The target was a NimC/NimA family protein from Absicoccus porci. Its site combined strand and loop residues with two helical patches, one bearing lysines and the other mixing glutamates with hydrophobic side chains.

Target sequence: MGELYNFLKDAGVWFLATDEDGQPHVRPIGTELIYNDKLYFQTGLKKKMAQQLLKNPKIEITAVKGDRWVRVQAEAVHDPDEDVQGTMLDAFPELKEMYAVGDGNTACFYLKNAIATFCSFTESPYTVKF

The starting binder was a helical miniprotein of 72 residues: QSFFDFADRIAAILLKLLREGEDGARRALAIFDRIDEEDEALSPLVLRSLRRKAKKDPQAARLLRRIRRRYR

A model of the two together, with the target as the first chain:
Amino acid sequence: MGELYNFLKDAGVWFLATDEDGQPHVRPIGTELIYNDKLYFQTGLKKKMAQQLLKNPKIEITAVKGDRWVRVQAEAVHDPDEDVQGTMLDAFPELKEMYAVGDGNTACFYLKNAIATFCSFTESPYTVKF
Amino acid sequence: QSFFDFADRIAAILLKLLREGEDGARRALAIFDRIDEEDEALSPLVLRSLRRKAKKDPQAARLLRRIRRRYR
């Protein structure tokens, strides 16, 4: 998971697809955190994305960094732990303008059963699972 | 043209609107809400730009206080 975290962090902005009753939705994500051996991202529970994830946790992620890209299939699992909320907001302090620990909206999701495929134009793709 | 450059431009536009008075401030907040509605990258980058500007620009600090009041 460390290699995926570093790729997403270096890309700065990465893209996460969700399902809504068979309809894909995709948006840019700009948060990533390793906490307690899990890879998290943050959103708000009030947003459509969070409601879609709570109904169907299956996701796909893509990111591009230079001449390399990654594709990730996983499940996104909501973790209501307030310690990870605090760690996320400390890592991305600009989010404190909109979010607070325990506010009922701040939502951290971690990747479960992740299959990450790293690709380039010059090397054979390889896969990391976690 | 990166998300970072775009976020800086958006922050500047929001601050220009804030200087137009209360109607401008309401429009600035409405634009921020639209950006945040389906986005988890650009709105935090706009906030980051505003936080940097707020060190020297009272209007950026004022906009951030309005955002806090609206979302928190």

All structures and binding effects described here were computational predictions, not measurements. Every mutation was made in the binder, on the running best.

The first step was p.Phe3Trp + p.Pro44Leu. Phe3 had rested against target Val13 and Pro28, and Pro44 against target Leu95. The binder bearing both was predicted to stick better than the starting design and became the running best. Trp3 kept the same partners, while Leu44 also reached target Gly30, Phe92 and Glu94. Fuller hydrophobic packing probably helped, although binder Glu40 lost some contacts and neither mutation was tested alone.

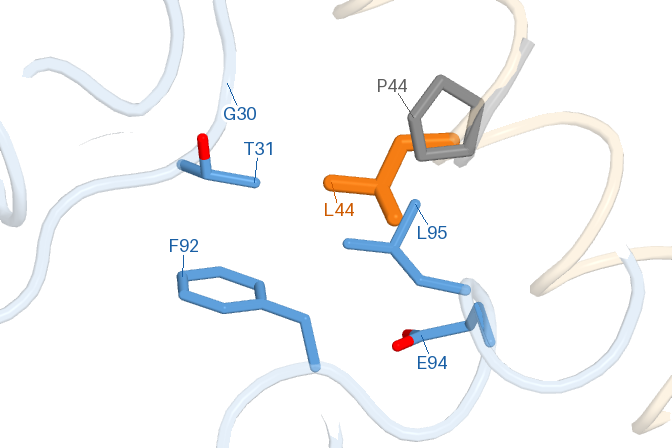
Position 44 with p.Pro44Leu near target Gly30, Phe92, Glu94 and Leu95, with the old side chain gray, the new one orange and target residues blue. Here and below, any dashes link polar atoms that lie close in one sampled model; the text counts only contacts that most of the models share.

Next came p.Glu40Trp + p.Arg48Trp + p.Arg51Glu + p.Arg68Leu. Glu40 had formed a salt bridge with target Lys47, and the arginines had paired with target Glu94 and Glu97. Binding was expected to decrease sharply relative to the running best. No reliable pose emerged, but losing these charge pairs and placing a glutamate near the acidic patch was a plausible cause.

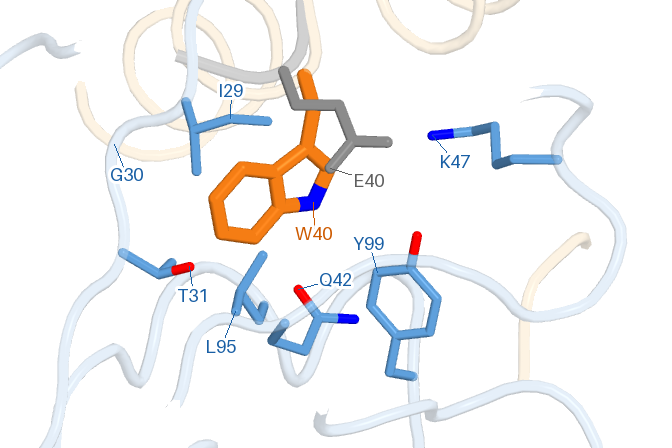
The p.Glu40Trp variant laid onto the earlier pose, near target Ile29, Gln42 and Lys47.

In p.Ala41Arg + p.Leu47Thr + p.Arg48Lys + p.Arg51Ser, Ala41 had sat against target Val13, Pro28 and Ile29, and the others along target Pro93, Glu94, Glu97 and Met98. The modelled interaction was far weaker than that of the running best. Arg41 hydrogen-bonded to the target Gly12 backbone but left Ile29. Thr47 lost target Met98, and neither Lys48 nor Ser51 made a salt bridge, which probably loosened the hold on the acidic helix.

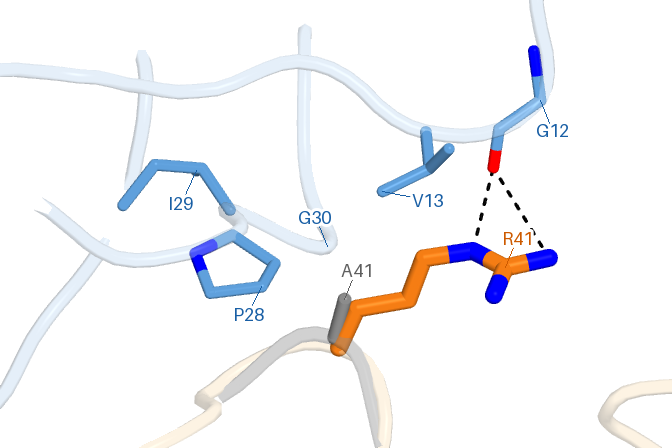
Position 41 with p.Ala41Arg, beside target Gly12, Val13, Pro28 and Ile29.

The following step was p.Glu38Pro + p.Glu40Asp. Glu38 had only grazed the target, whereas Glu40 had bonded to target Thr43, Lys47 and the Pro28 backbone. This binder was predicted to stick worse than the running best. Asp40 kept the Thr43 and Lys47 bonds, but the backbone bond disappeared, perhaps because proline distorted the end of the binder's second helix.

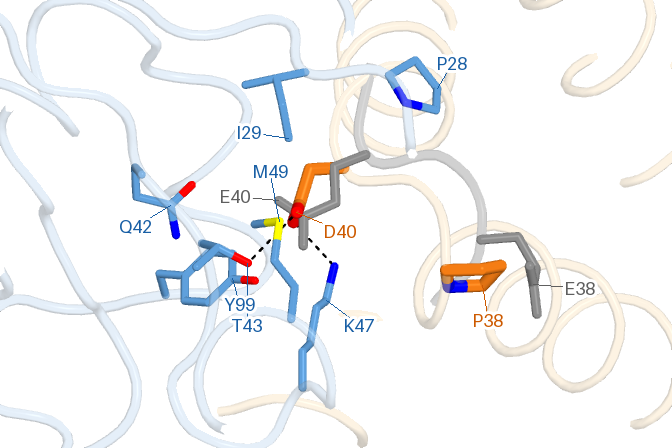
The mutations p.Glu40Asp + p.Glu38Pro, with target Pro28, Thr43 and Lys47.

The pair p.Glu40Arg + p.Leu44Ala replaced the partner of target Lys47 and the leucine lying against target Phe92 and Leu95. Expected binding fell far below that of the running best. The complex could not be modelled with confidence; a positive charge facing lysine and reduced hydrophobic bulk were both possible reasons.

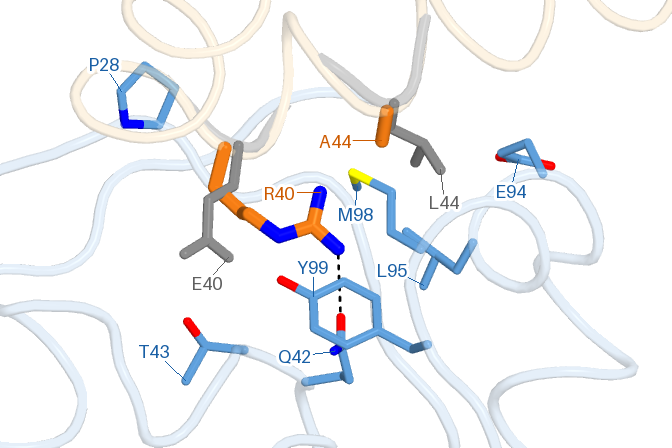
The mutations p.Glu40Arg + p.Leu44Ala, with target Thr43, Glu94 and Leu95.

With p.Glu38Met + p.Ala41Trp, the step changed a glutamate skimming target Arg27 and Pro28, and the alanine against target Val13, Pro28 and Ile29. The computed interaction was much weaker than that of the running best. Met38 remained peripheral. Trp41 bonded to the target Gly12 backbone but lost Ile29, and binder Trp3 lost target Val13. The pattern resembled that of Arg41, suggesting too little room for a large side chain.

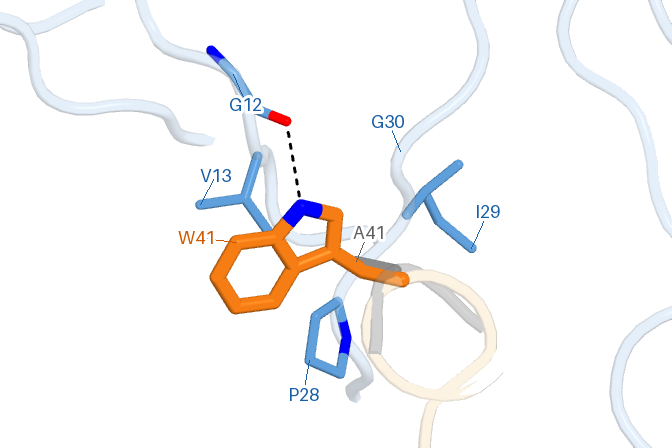
Position 41 with p.Ala41Trp, beside target Gly12, Val13, Pro28 and Ile29.

Then came p.Asp39Asn + p.Glu40Asp + p.Leu45Tyr + p.Val46Thr. Asp39 had touched target Pro28, and Glu40 had bonded to target Pro28, Thr43 and Lys47; Leu45 and Val46 had no steady partners. The binder bearing these was predicted to stick better and became the running best. Tyr45 packed against target Val13 and hydrogen-bonded to the Gly12 backbone. Asp40 retained the glutamate's bonds and added target Ile29, while binder Glu37 engaged target Lys48. Asn39 stayed on target Pro28 and Thr46 made no steady contact. The wider interface probably helped, though credit could not be divided.

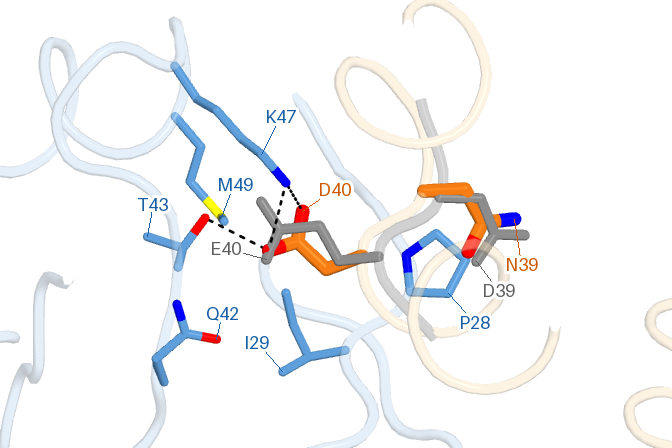
The mutations p.Glu40Asp + p.Asp39Asn, with target Pro28, Ile29, Thr43 and Lys47.

The step p.Asp40Leu + p.Tyr45Arg altered the residues bonded to target Thr43 and Lys47 and to target Gly12, respectively. Binding was expected to drop steeply relative to the running best. Leu40 kept the backbone bond to target Pro28, but its hydrocarbon side chain could supply neither hydrogen bond nor salt bridge. Arg45 hardly reached the target, so both mutations may have contributed.

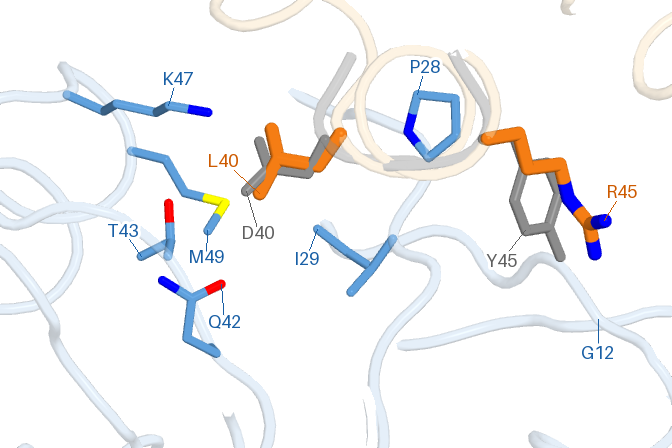
The mutations p.Asp40Leu + p.Tyr45Arg, with target Gly12, Thr43 and Lys47.

Next was p.Asn39Asp + p.Leu44Tyr + p.Arg48Gln + p.Tyr71Trp. Asn39 had touched target Pro28, Leu44 the patch around target Phe92, Arg48 target Glu94, and Tyr71 target Met98. The predicted interaction was far weaker than that of the running best. Asp39 and Trp71 kept their partners. Tyr44 hydrogen-bonded to target Glu94 but lost Gly30, neutral Gln48 gave up the salt bridge, and binder Glu37 left target Lys48. Poorer fit and lost charge pairing were likely causes.

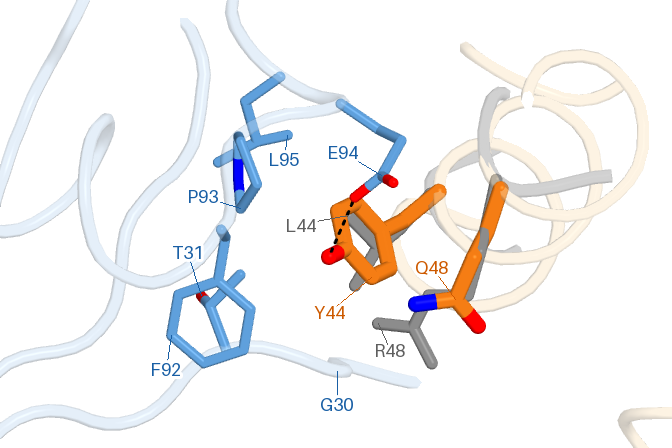
The mutations p.Leu44Tyr + p.Arg48Gln, with target Gly30, Phe92, Glu94 and Leu95.

In p.Asp36Lys + p.Glu37Thr + p.Tyr45Phe + p.Leu47Ile, the acids had engaged target Lys47 and Lys48, Tyr45 target Gly12 and Val13, and Leu47 target Glu94, Glu97 and Met98. This binder was predicted to stick less well than the running best. Lys36 found target Tyr99 but lost the salt bridge, Thr37 left target Lys48, and Phe45, lacking a hydroxyl, lost the Gly12 bond. Binder Asp40 also lost its backbone bond. Ile47 kept its partners, pointing to the polar losses as the likelier cause.

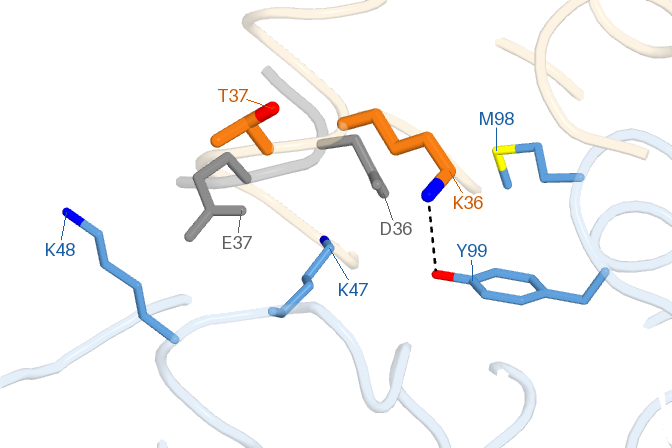
The mutations p.Asp36Lys + p.Glu37Thr, with target Lys47, Lys48, Met98 and Tyr99.

The pair p.Ala41Asp + p.Leu64Gln changed the alanine beside target Val13, Pro28 and Ile29 and a leucine against target Glu97. Binding was expected to decrease greatly relative to the running best. Asp41 kept its neighbours, but binder Asp40 lost its bond to target Pro28, binder Tyr45 left target Val13, and Gln64 only brushed the target. Burying a charge among nonpolar residues was probably costly.

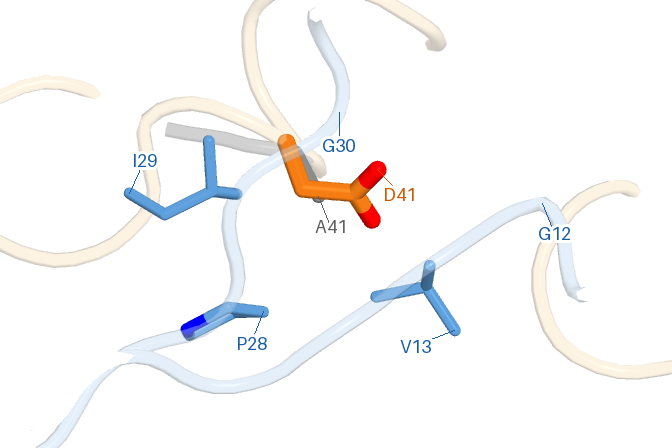
Position 41 with p.Ala41Asp, beside target Val13, Pro28, Ile29 and Gly30.

The next step was p.Ala30Glu + p.Asn39Ala + p.Asp40Glu + p.Leu47Ile. Ala30 had no steady partner, Asn39 and Asp40 had met the target around Pro28, and Leu47 had lain along its acidic helix. The modelled interaction roughly matched that of the running best, which was retained. Glu40 preserved the bonds to target Pro28, Thr43 and Lys47, suggesting that either acid could serve. Ala39 still touched target Pro28, and modest packing losses, including Ile47 leaving target Met98, appeared tolerable.

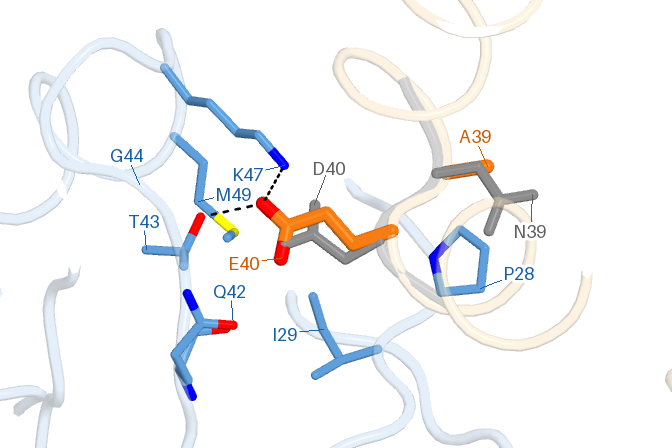
The mutations p.Asp40Glu + p.Asn39Ala, with target Pro28, Ile29, Thr43 and Lys47.

The mutations p.Gln1Met + p.Glu20Gln replaced residues with no steady target contact. This binder was predicted to stick about as well as the running best and was not carried forward. Both new side chains also stayed off the interface, which probably explained the tie.

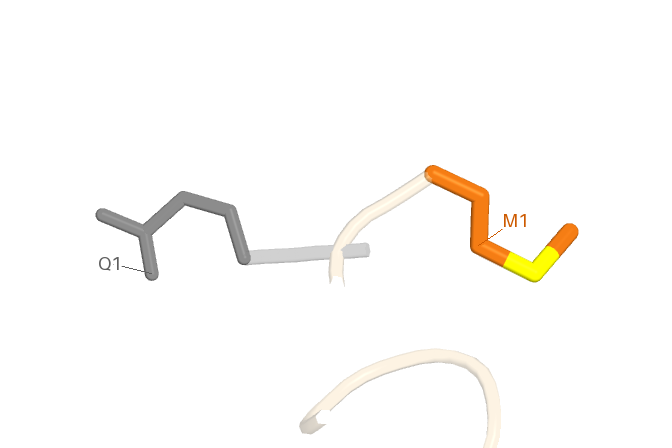
The site of p.Gln1Met, with the old binder laid onto the new pose and no target residue near enough to draw.

In p.Leu47His + p.Arg48Lys, Leu47 had packed against target Glu94, Glu97 and Met98, and Arg48 had paired with Glu94. Expected binding fell well below that of the running best. His47 lost target Glu94, and Lys48 again touched that glutamate without a salt bridge. Arginine's longer reach may have mattered, though the more polar histidine could equally have been responsible.

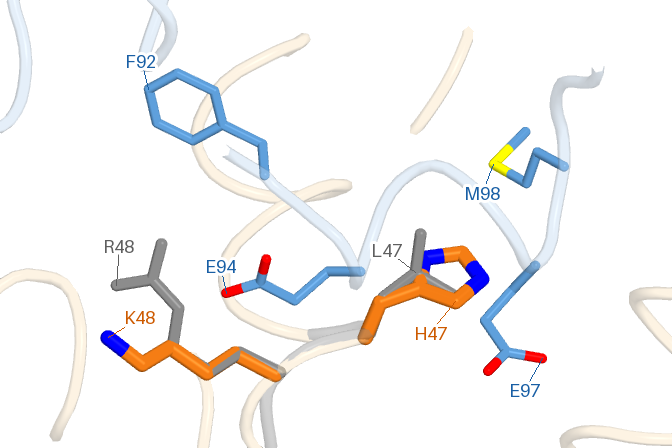
The mutations p.Leu47His + p.Arg48Lys, with target Glu94, Glu97 and Met98.

Then came p.Trp3Met + p.Leu44Asn + p.Leu64Arg + p.Arg72Ile. Trp3 had covered target Val13 and Pro28, Leu44 the target Phe92 patch, and Leu64 target Glu97; Arg72 had bonded to the target Lys96 backbone. The computed interaction was much weaker than that of the running best. Met3 lost target Pro28, Asn44 kept only target Leu95, and Ile72 shifted toward target Tyr99 and Ala100. Arg64 gained a salt bridge to target Glu97 while binder Arg51 lost its own, so probably little offset the reduced hydrophobic packing.

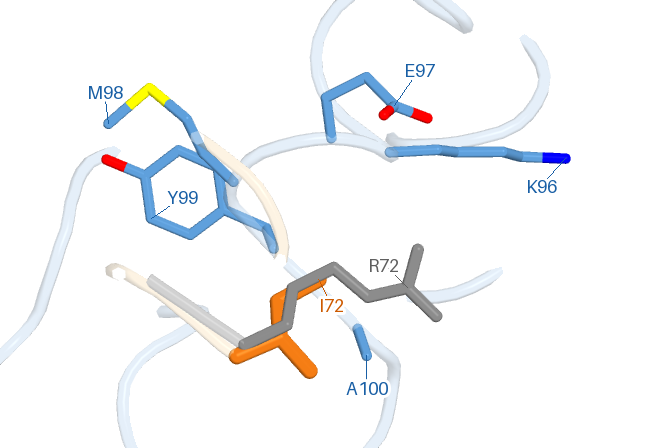
Position 72 with p.Arg72Ile, beside target Lys96, Met98, Tyr99 and Ala100.

The step p.Asp40Tyr + p.Arg51Asn replaced the salt-bridge partners of target Lys47 and Glu97. The resulting binder was predicted to stick worse than the running best. Tyr40 kept the backbone bond and packed against target Arg27, Ile29, Lys47 and Met49, while Asn51 touched only target Glu94. The added packing may have partly compensated for the lost salt bridges and the lost bond to target Thr43.

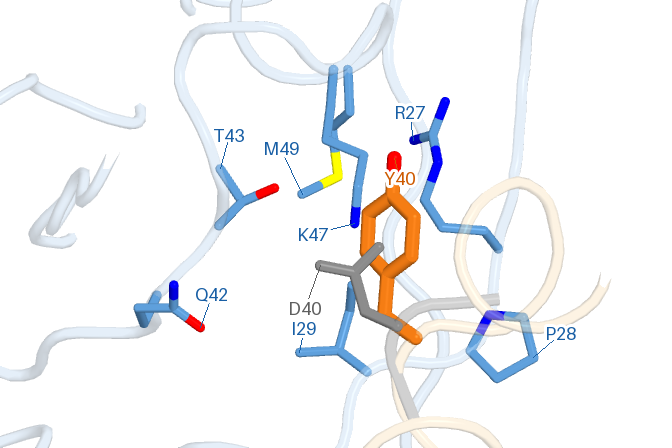
Position 40 with p.Asp40Tyr, beside target Arg27, Ile29, Lys47 and Met49.

In p.Glu38Asn + p.Ala41Arg + p.Arg51Tyr + p.Arg68Val, Glu38 had been peripheral, Ala41 had nestled against target Pro28, and both arginines had paired with target Glu97. Binding was expected to decrease sharply relative to the running best. No dependable pose was obtained, leaving crowding at position 41 and lost charge pairing as tentative explanations.

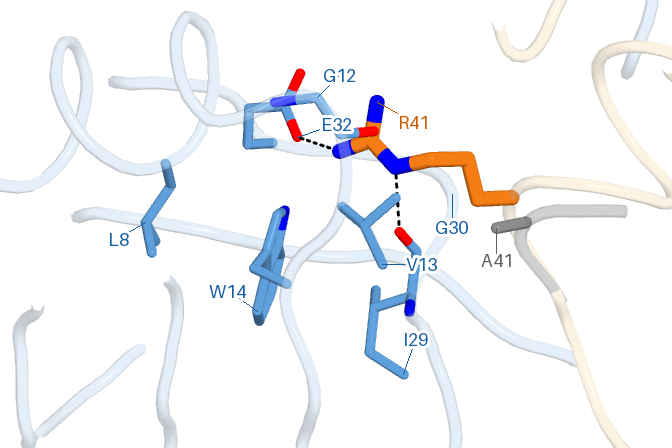
Position 41 with p.Ala41Arg, near target Gly12, Val13, Trp14 and Ile29.

The mutations p.Phe4Glu + p.Tyr45Phe + p.Leu47Pro + p.Gln59Ser changed the tyrosine bonded to target Gly12, the leucine along target Glu94, Glu97 and Met98, and two residues without steady target contacts. The predicted interaction was far weaker than that of the running best. Phe45 lost the hydrogen bond and Pro47 touched only target Glu97. Proline probably disturbed the binder's third helix, and Glu4 may have affected its fold.

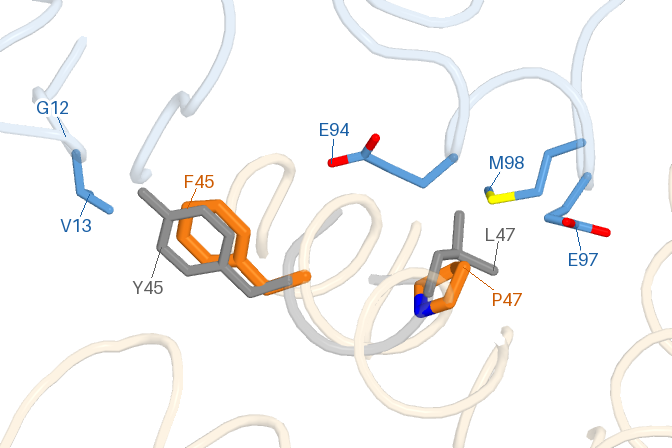
The mutations p.Leu47Pro + p.Tyr45Phe, with target Gly12, Val13, Glu94, Glu97 and Met98.

The best design overall carried p.Phe3Trp + p.Asp39Asn + p.Glu40Asp + p.Pro44Leu + p.Leu45Tyr + p.Val46Thr. It was predicted to bind better than the start, with a confidently modelled interface.

Final sequence: QSWFDFADRIAAILLKLLREGEDGARRALAIFDRIDEENDALSLYTLRSLRRKAKKDPQAARLLRRIRRRYR

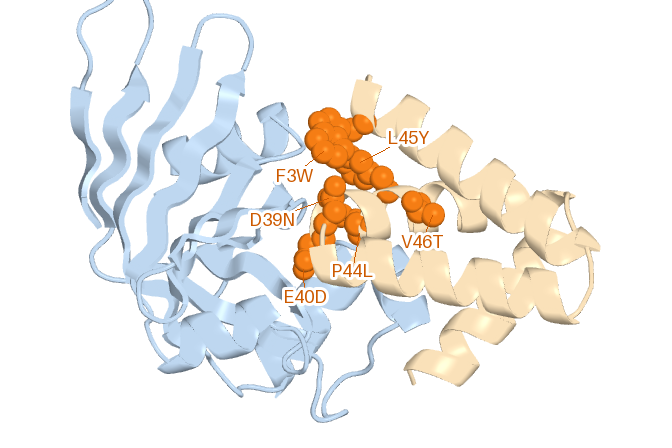
The final complex, with the target pale blue, the binder pale orange and side chains differing from the start as orange spheres.

Because mutations always came in groups, the preferences at individual positions remained inferences. The predictions favored a central anchor at the start of the binder's third helix: Asp or Glu at 40, bonded to target Thr43, Lys47 and the Pro28 backbone, followed by a small Ala41 against target Val13, Pro28 and Ile29. Around it they favored Leu44 against target Phe92 and Leu95, Tyr45 reaching target Gly12 and Val13, an aromatic residue at 3, and Leu or Ile at 47 along the target's acidic helix.

They also favored complementary charges on either flank, with binder Asp36 and Glu37 by target Lys47 and Lys48, and binder arginines at 48, 51 and 68 facing target Glu94 and Glu97. Binder positions 1, 20, 30 and 39 appeared tolerant. The predictions argued against bulk or charge at 41, losing the acid at 40, small or polar replacements at 44, replacing the salt-bridging arginines, and introducing proline at 38 or 47.